The target is a tail protein identified in metagenomes, and this sequence may be just one domain of it: MADTTTKMWGIGGRTITVAVTRAIAAAGDYTAEDVVSDSATAGTAITFDGICKGLGGAGYIKNASILCSQTGLTCGLRLYLYRVTPTAGALNDNVANTSVHTTDRPNYVGYINFVAMSDKGGNSETISTPSTTTSGLPLAFNCASGDDALYGILVALDAETAETAGMTMVISLTSEIQ

The site is mostly a face of β-strands, rich in threonine, with a small hydrophobic patch and a glycine-rich loop at its edge. The starting design is a 63-residue minibinder: HDEEEEQDEQLEEMYQQMARQFQERVRNGEAGPEEQQQFRRILEAMQRMIEKRKQQRERALQQ

Computed backbone of the complex, before any changes:
């Protein structure tokens, strides 16, 4: 299944929100540092297309959120962000990704931590803001020359057993542009 | 039927539940101003995403 991405400007044109929807393979129960992605055999990075104003643009990620259609998820998560699609680190669902791969490190931006997900009446959700402890926000970034996207690898920070194959996640970033 | 329709149904349910949860949190004083703004942006983004996927599906069926 293909990702769907939506970009919207905040009032006044100073902020951009990019939300990406994808189906999660959930190929088995997650353990800490497992990738949470679209396929156990052909996983892809999350593409946050249009996160900055213009090609090669810069900004700060100020807020982020993850919403999942599956109830009862309780793991924390981490989103690693890159300027270029990572090519060497693990991208397959349910495979450990414990460090930034040497090949991808020159393009590494940083990560965003999300506290343990909570069930709010049928969905699991988590939000990171600058006031969220250890979130890593605000996170400064530059897009690569000729590009206006960032590329993400999402990992579980804790064991998770409530995941279901095909569950839908919406991952969103809000940037303050330069 | 196909995985895109199943995902669209999940998205619509997520949108409706998120909208209800947001209203409840604001009513109960459980969301600060920063969180309220982020929820509104997420809800607007999800609505646009649902509309975009619906249009893409309709265009594909007309071919």

Two binder helices lie against this face. The first meets target L67, S69 and T168 and the loop from K120 to N123. The second also reaches L67, along with target I127 and the strand from T4 to M8. All structures and binding effects here are predictions, not measurements, and they may be mistaken. Mutations are always in the binder, and each mutant is built on and compared with the best design so far.

## Mutant 1: E34W, Q38H

In helix 2, E34 only grazes the target, while Q38 rests against target N63 and hydrogen-bonds to T174. With E34W and Q38H, predicted binding is reduced, and the starting design stays. The mutant has no reliable pose. Losing the glutamine's hydrogen bond may matter, but that cannot be separated from adding a bulky tryptophan.

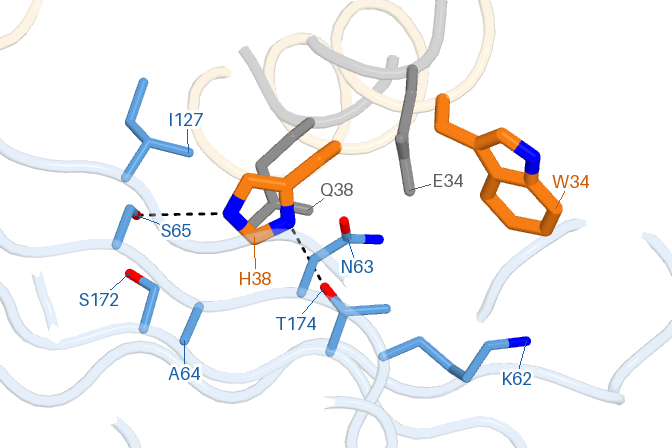
Q38H and E34W near target N63, I127 and T174, with old side chains gray, new ones orange and target residues blue. Dashes in these pictures mark polar contacts in a single prediction; the discussion ignores those that don't recur across predictions.

## Mutant 2: L11A, M14Y, R41D

In helix 1, L11 touches target T21 and T168, and M14 nestles among L67, C68, S69, N123 and T168. R41, in helix 2, lies against target M8 and hydrogen-bonds to T15 and T17. Replacing all three makes the modelled interaction much weaker, and the mutations are dropped. The placement is uncertain, but alanine could leave a gap, tyrosine could crowd its neighbours, and aspartate lacks arginine's reach.

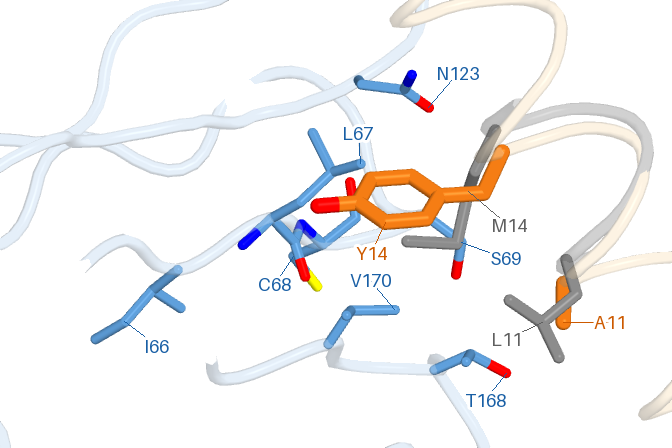
M14Y and L11A laid onto the earlier pose, near target L67, S69 and T168.

## Mutant 3: Q10S, R48E

Q10 in helix 1 hydrogen-bonds to target S69 and T168, and R48 in helix 2 leans on target T6. Predicted binding is greatly reduced by Q10S with R48E, so neither is kept. No dependable pose emerges. Serine is probably too short to bridge the target's hydroxyls, though the charge reversal may also contribute.

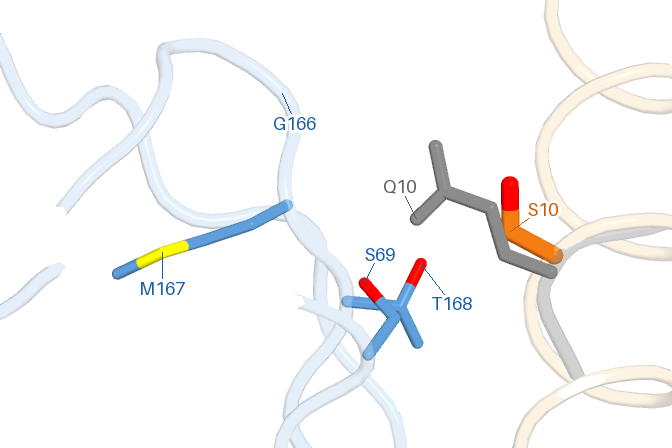
Q10S overlaid on the earlier pose, beside target S69 and T168.

## Mutant 4: Q17N, F39R, M49L

Q17 in helix 1 lies along target G122 and N123, bonding to the latter's backbone. In helix 2, F39 touches target I127, and M49 covers T4, T6 and A19 through T21. With all three mutations the modelled interaction gets much stronger, making this the best design so far.

N17 hydrogen-bonds to target N123. R39 keeps the I127 contact and takes over from binder R25 in a salt bridge with target E125. L49 fills much the same place as methionine and adds target T5 and V170, while binder Q38 loses its bond to T174. Arginine plausibly suits a spot where an acid adjoins a hydrophobic residue, and leucine has less flexibility to lose on binding, but no single mutation can be credited.

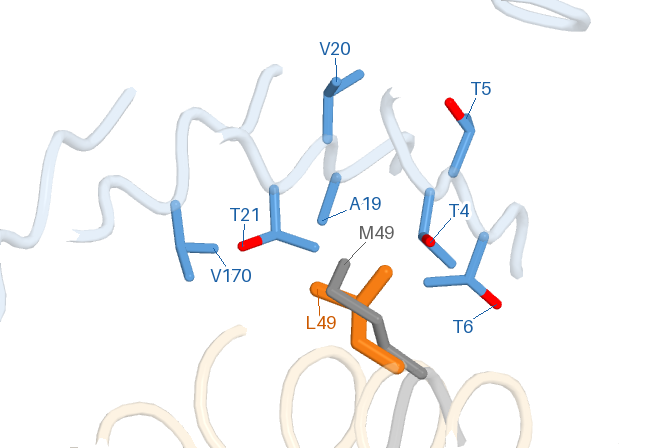
M49L among target T4, T6, A19, T21 and V170.

## Mutant 5: E6K, M46L

E6, early in helix 1, has no lasting contact with the target, and M46 in helix 2 sits against target L67. Together, E6K and M46L sharply reduce predicted binding and are discarded. There is no trustworthy pose, and the earlier contacts do not explain so large a loss.

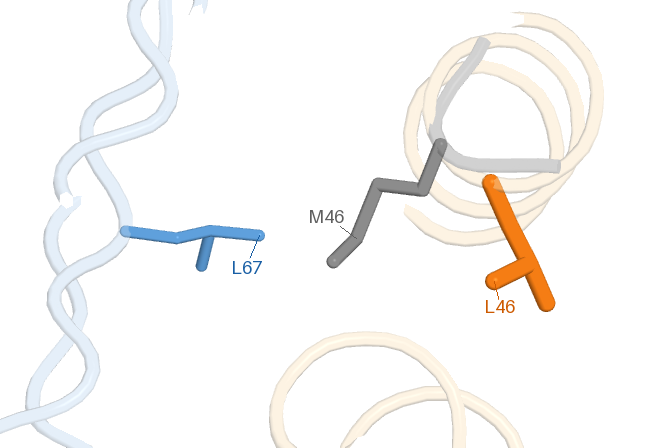
M46L superimposed on the earlier pose, next to target L67.

## Mutant 6: R41G, Q56N

Both positions are in helix 2, where R41 engages target M8, T15 and T17, and Q56 just brushes T4. The modelled interaction becomes much weaker, and mutant 4 remains the best design so far.

G41 scarcely reaches target T17, and N56 makes no steady contact. Binder A45 and R48 lose target M8 and L49 loses V170, although M46 gains V170 and R53 gains T21. Glycine removes a side chain and tends to loosen helices, which could account for this shifted packing.

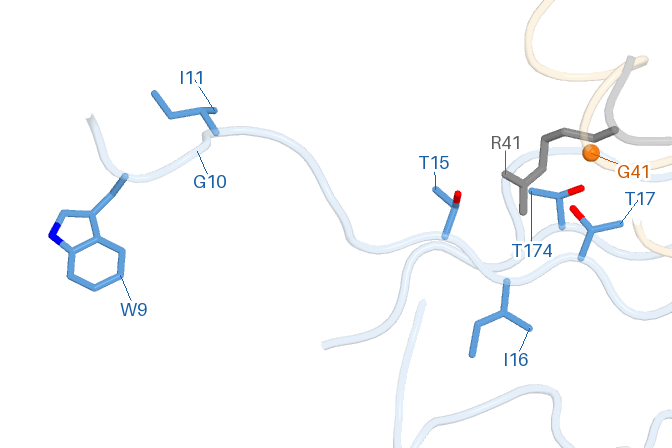
R41G opposite target T15, T17 and T174.

## Mutant 7: Q7T, L11F

Q7 and L11, a turn apart in helix 1, both touch target T168, and L11 also meets T21. Predicted binding is much reduced, and the pair is set aside. The binder cannot be placed with confidence. Phenylalanine may be too large here, and β-branched threonine is a poorer helix former than glutamine.

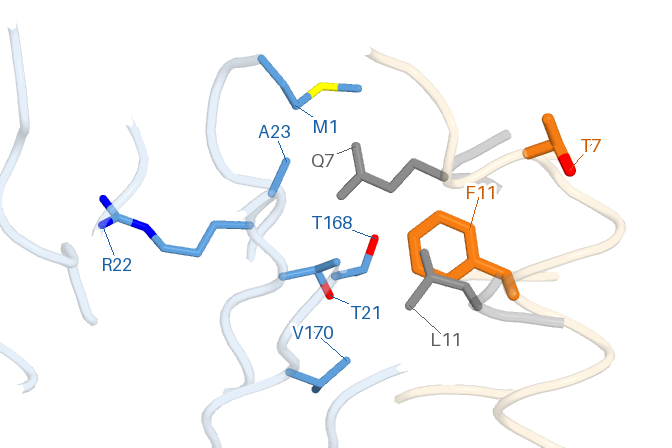
L11F and Q7T near target M1, T21 and T168.

## Mutant 8: N17D, R53A

N17 hydrogen-bonds to target N123, while R53, late in helix 2, lies against target T4 and bonds to it. N17D with R53A leaves the modelled interaction far weaker, so mutant 4 stands. No clear pose results, but aspartate and alanine both lack a side-chain hydrogen-bond donor, which could loosen opposite edges of the interface.

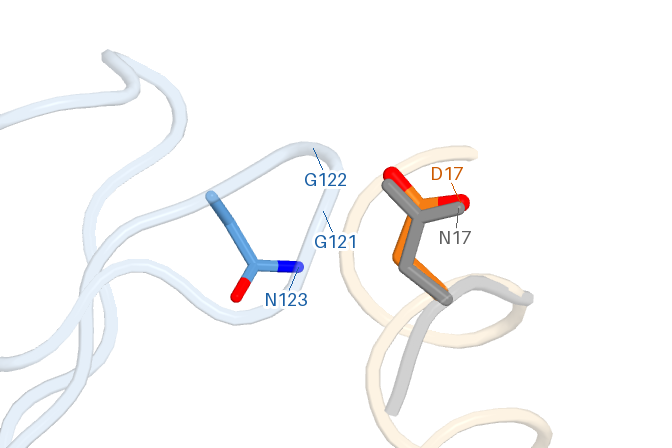
N17D beside target G121, G122 and N123.

## Mutant 9: R41P, L49F

R41 reaches target M8, T15 and T17, and L49 is tucked among T4, T5, T6, A19, T21 and V170. Predicted binding is greatly reduced, and neither mutation is carried forward. The pose is unresolved. Proline probably disrupts helix 2, and phenylalanine may overfill the leucine's space.

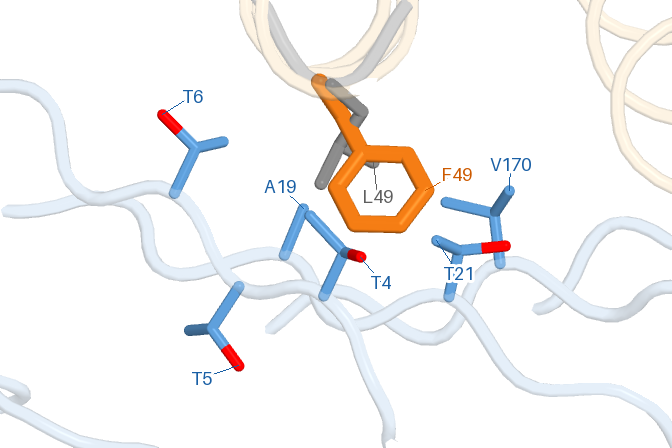
L49F laid onto the earlier pose, among target T4, T6, T21 and V170.

## Mutant 10: M14K, R48V, L49I, K52E

M14 covers target L67, C68, S69 and T168. In helix 2, R48 touches target T6 and M8, L49 sits between T6, T21 and their neighbours, and K52 meets T4 and bonds to the T5 backbone. The modelled interaction gets far weaker, and the whole set is dropped. Without a reliable pose the cause is unclear, though putting lysine's charge against target L67 could be costly.

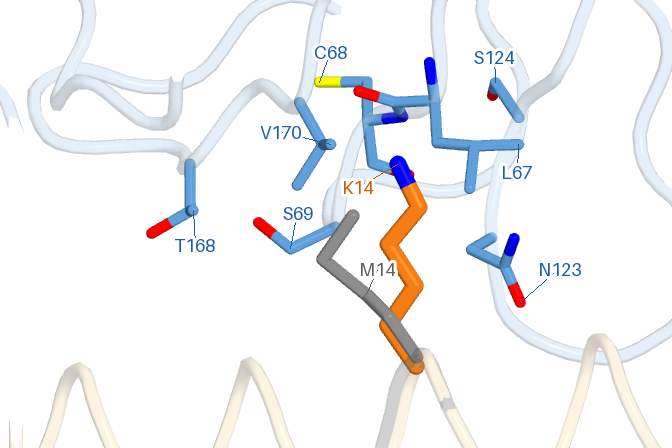
M14K overlaid on the earlier pose, near target L67, S69 and T168.

## Mutant 11: Q21N, R25M

In helix 1, Q21 rests on target K120 and hydrogen-bonds to its backbone, while R25 now has no steady partner. Predicted binding is improved with Q21N and R25M, and this becomes the best design so far.

N21 keeps the same contacts, and M25 has no lasting ones. Binder M14 regains a backbone hydrogen bond with target N123, while L11 eases away from T21 and T168. These contacts do not clearly explain the gain. Removing a positive charge near target K120 may help, as may a shorter, less flexible amide.

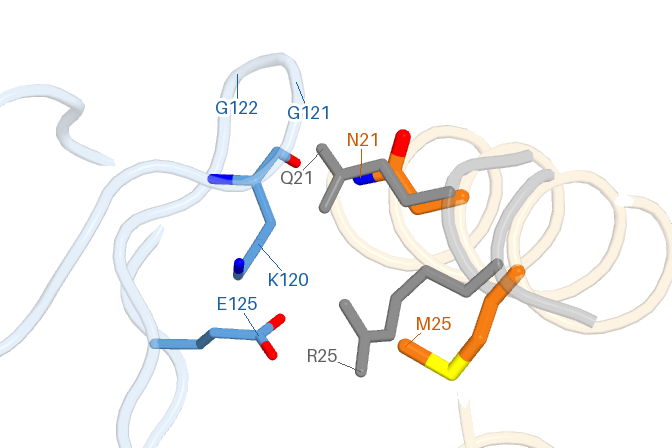
Q21N and R25M near target K120 and E125.

## Mutant 12: N17Y, R20Y

N17 now fits against the target loop, bonding to N123 and the G121 backbone, while R20, a turn along helix 1, only skims G121. With tyrosine at both positions, the modelled interaction is much weaker, and mutant 11 is retained. No convincing pose is found. The loop may approach too closely to accommodate these rings.

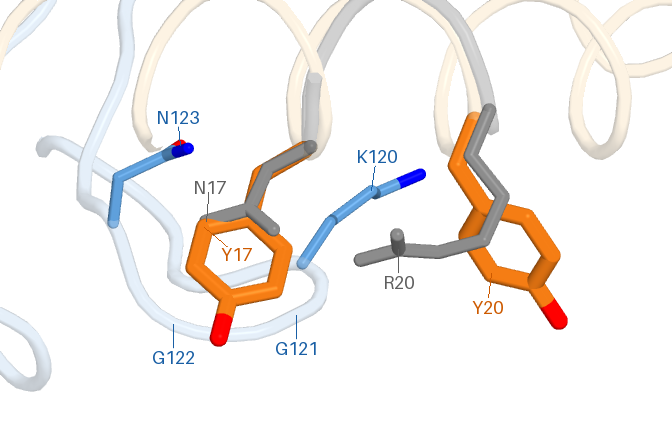
N17Y and R20Y along the target loop from K120 to N123.

## Mutant 13: L11K, N21K, R48H

L11 lightly touches target T21 and V170, N21 holds the K120 backbone, and R48 lies over T6 and M8. These mutations strongly reduce predicted binding and are not kept. The pose is uncertain, but K11 would bring charge toward target V170, and K21 might be repelled by target K120. Histidine could also lose some of the arginine's packing.

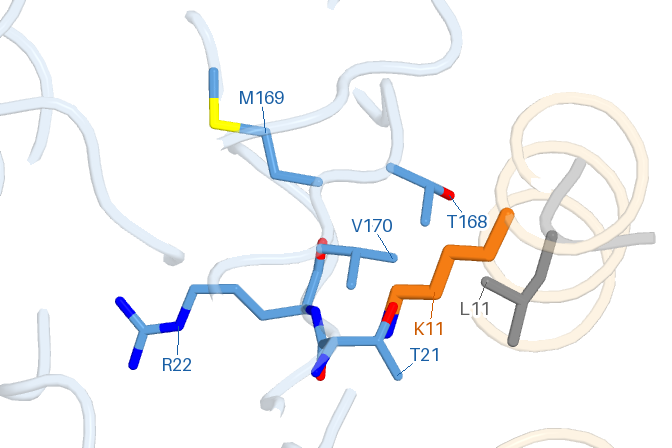
L11K superimposed on the earlier pose, near target T21, T168 and V170.

## Mutant 14: E13W, N17L, R39H, R53K

In helix 1, E13 grazes target N123, and N17 bonds to G121 and N123. In helix 2, R39 pairs with target E125, and R53 bonds to T4. The modelled interaction gets much weaker, leaving mutant 11 in place. There is no dependable pose to inspect. Lost polar contacts are a likely cause, since leucine's side chain cannot hydrogen-bond and a mostly neutral histidine makes a poor salt bridge.

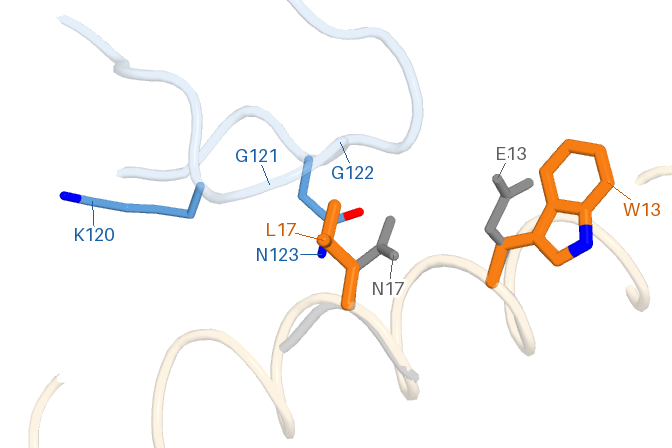
N17L and E13W laid onto the earlier pose, beside target G121 and N123.

## Mutant 15: M18F, Q38L, R41T, M46L

From their separate helices, M18 and M46 both touch target L67, and M46 also meets V170. Q38 rests on target N63, and R41 by now only brushes M8, T17 and nearby residues. Predicted binding is improved, and all four mutations enter the best design so far.

F18 and L46 preserve the methionines' contacts. L38 adds target I127 to N63, T41 settles against target T17, and binder L11 returns to T21 and T168. Firmer, more hydrophobic packing probably helps, although the contributions cannot be separated. M46L also appeared in mutant 5, so that loss may reflect E6K or the different neighbouring residues.

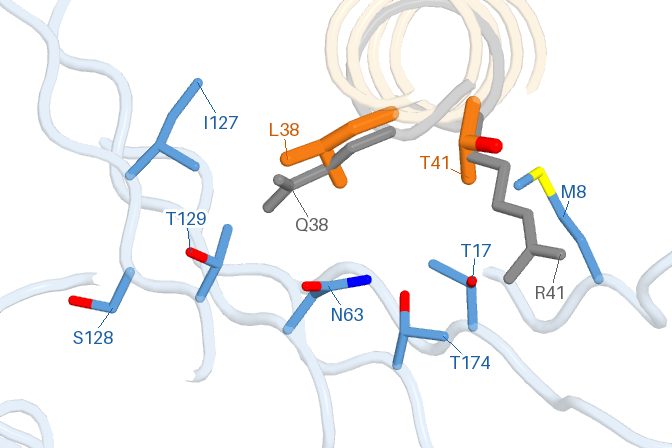
Q38L and R41T near target T17, N63 and I127.

## Mutant 16: Q10D, G32S, Q55E

Q10 hydrogen-bonds to target S69 and to both the side chain and backbone of T168. G32 in the binder's loop and Q55 in helix 2 have no steady target contacts. The modelled interaction is far weaker, so mutant 15 stays. Although the pose is unresolved, Q10D is the natural suspect: aspartate is shorter and cannot donate the amide's hydrogen bonds. G32S could also disturb the turn between the helices.

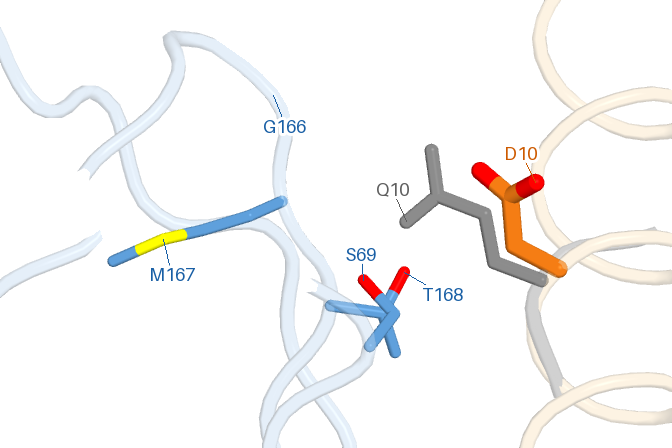
Q10D overlaid on the earlier pose, beside target S69 and T168.

## Mutant 17: L11K, F18R

In helix 1, L11 lies against target T21 and T168, and F18 covers L67. Predicted binding is greatly reduced by L11K with F18R, and both are discarded. The mutant has no reliable placement, but burying charges on this uncharged surface would probably cost them their hydration with little in return.

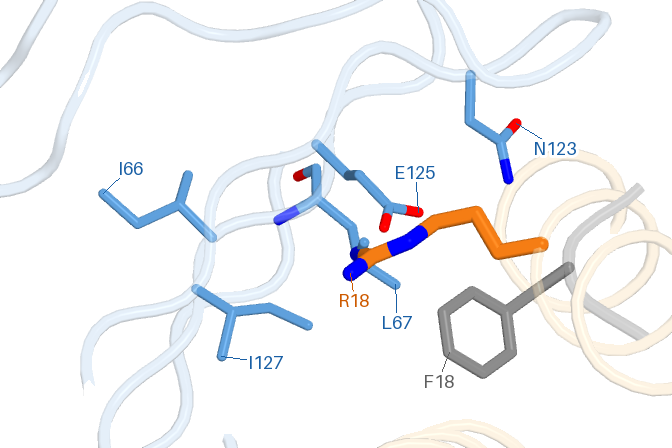
F18R laid onto the earlier pose, near target L67, E125 and I127.

## What the target wants

The best design overall is mutant 15, whose predicted binding is greatly improved over the start and whose interface is confidently modelled. It carries Q17N, M18F, Q21N, R25M, Q38L, F39R, R41T, M46L and M49L.

Its sequence is: HDEEEEQDEQLEEMYQNFARNFQEMVRNGEAGPEEQQLRRTILEALQRLIEKRKQQRERALQQ

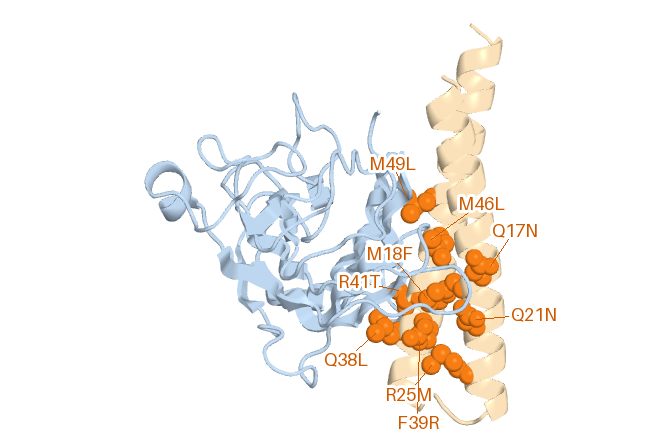
The final complex, with the target pale blue, the binder pale orange and side chains that differ from the start as orange spheres.

The predictions favor a hydrophobic centre, with binder M14, F18 and L46 around target L67, and L11 and L49 beside target T21. Along helix 2, they favor L38 against target N63 and I127, and accommodate a compact threonine at 41 against T17. The long side chains of binder R48, K52 and R53 line the target strand from T4 to M8.

Around that centre, they favor polar groups of suitable length: glutamine at binder position 10 for target S69 and T168, asparagines at 17 and 21 for the K120 to N123 loop, and arginine at 39 for E125.

Because every mutant combines mutations, these preferences for single positions remain inferences. With that caveat, the predictions argue against charge at binder positions 11, 14 and 18, shorter side chains at 10, bulky or acidic ones at 17, aromatic rings at 11, 14 and 49, and glycine, proline or aspartate at 41. They favor intact helices that present a closely fitting nonpolar face, bordered by amides and an arginine within reach of target E125.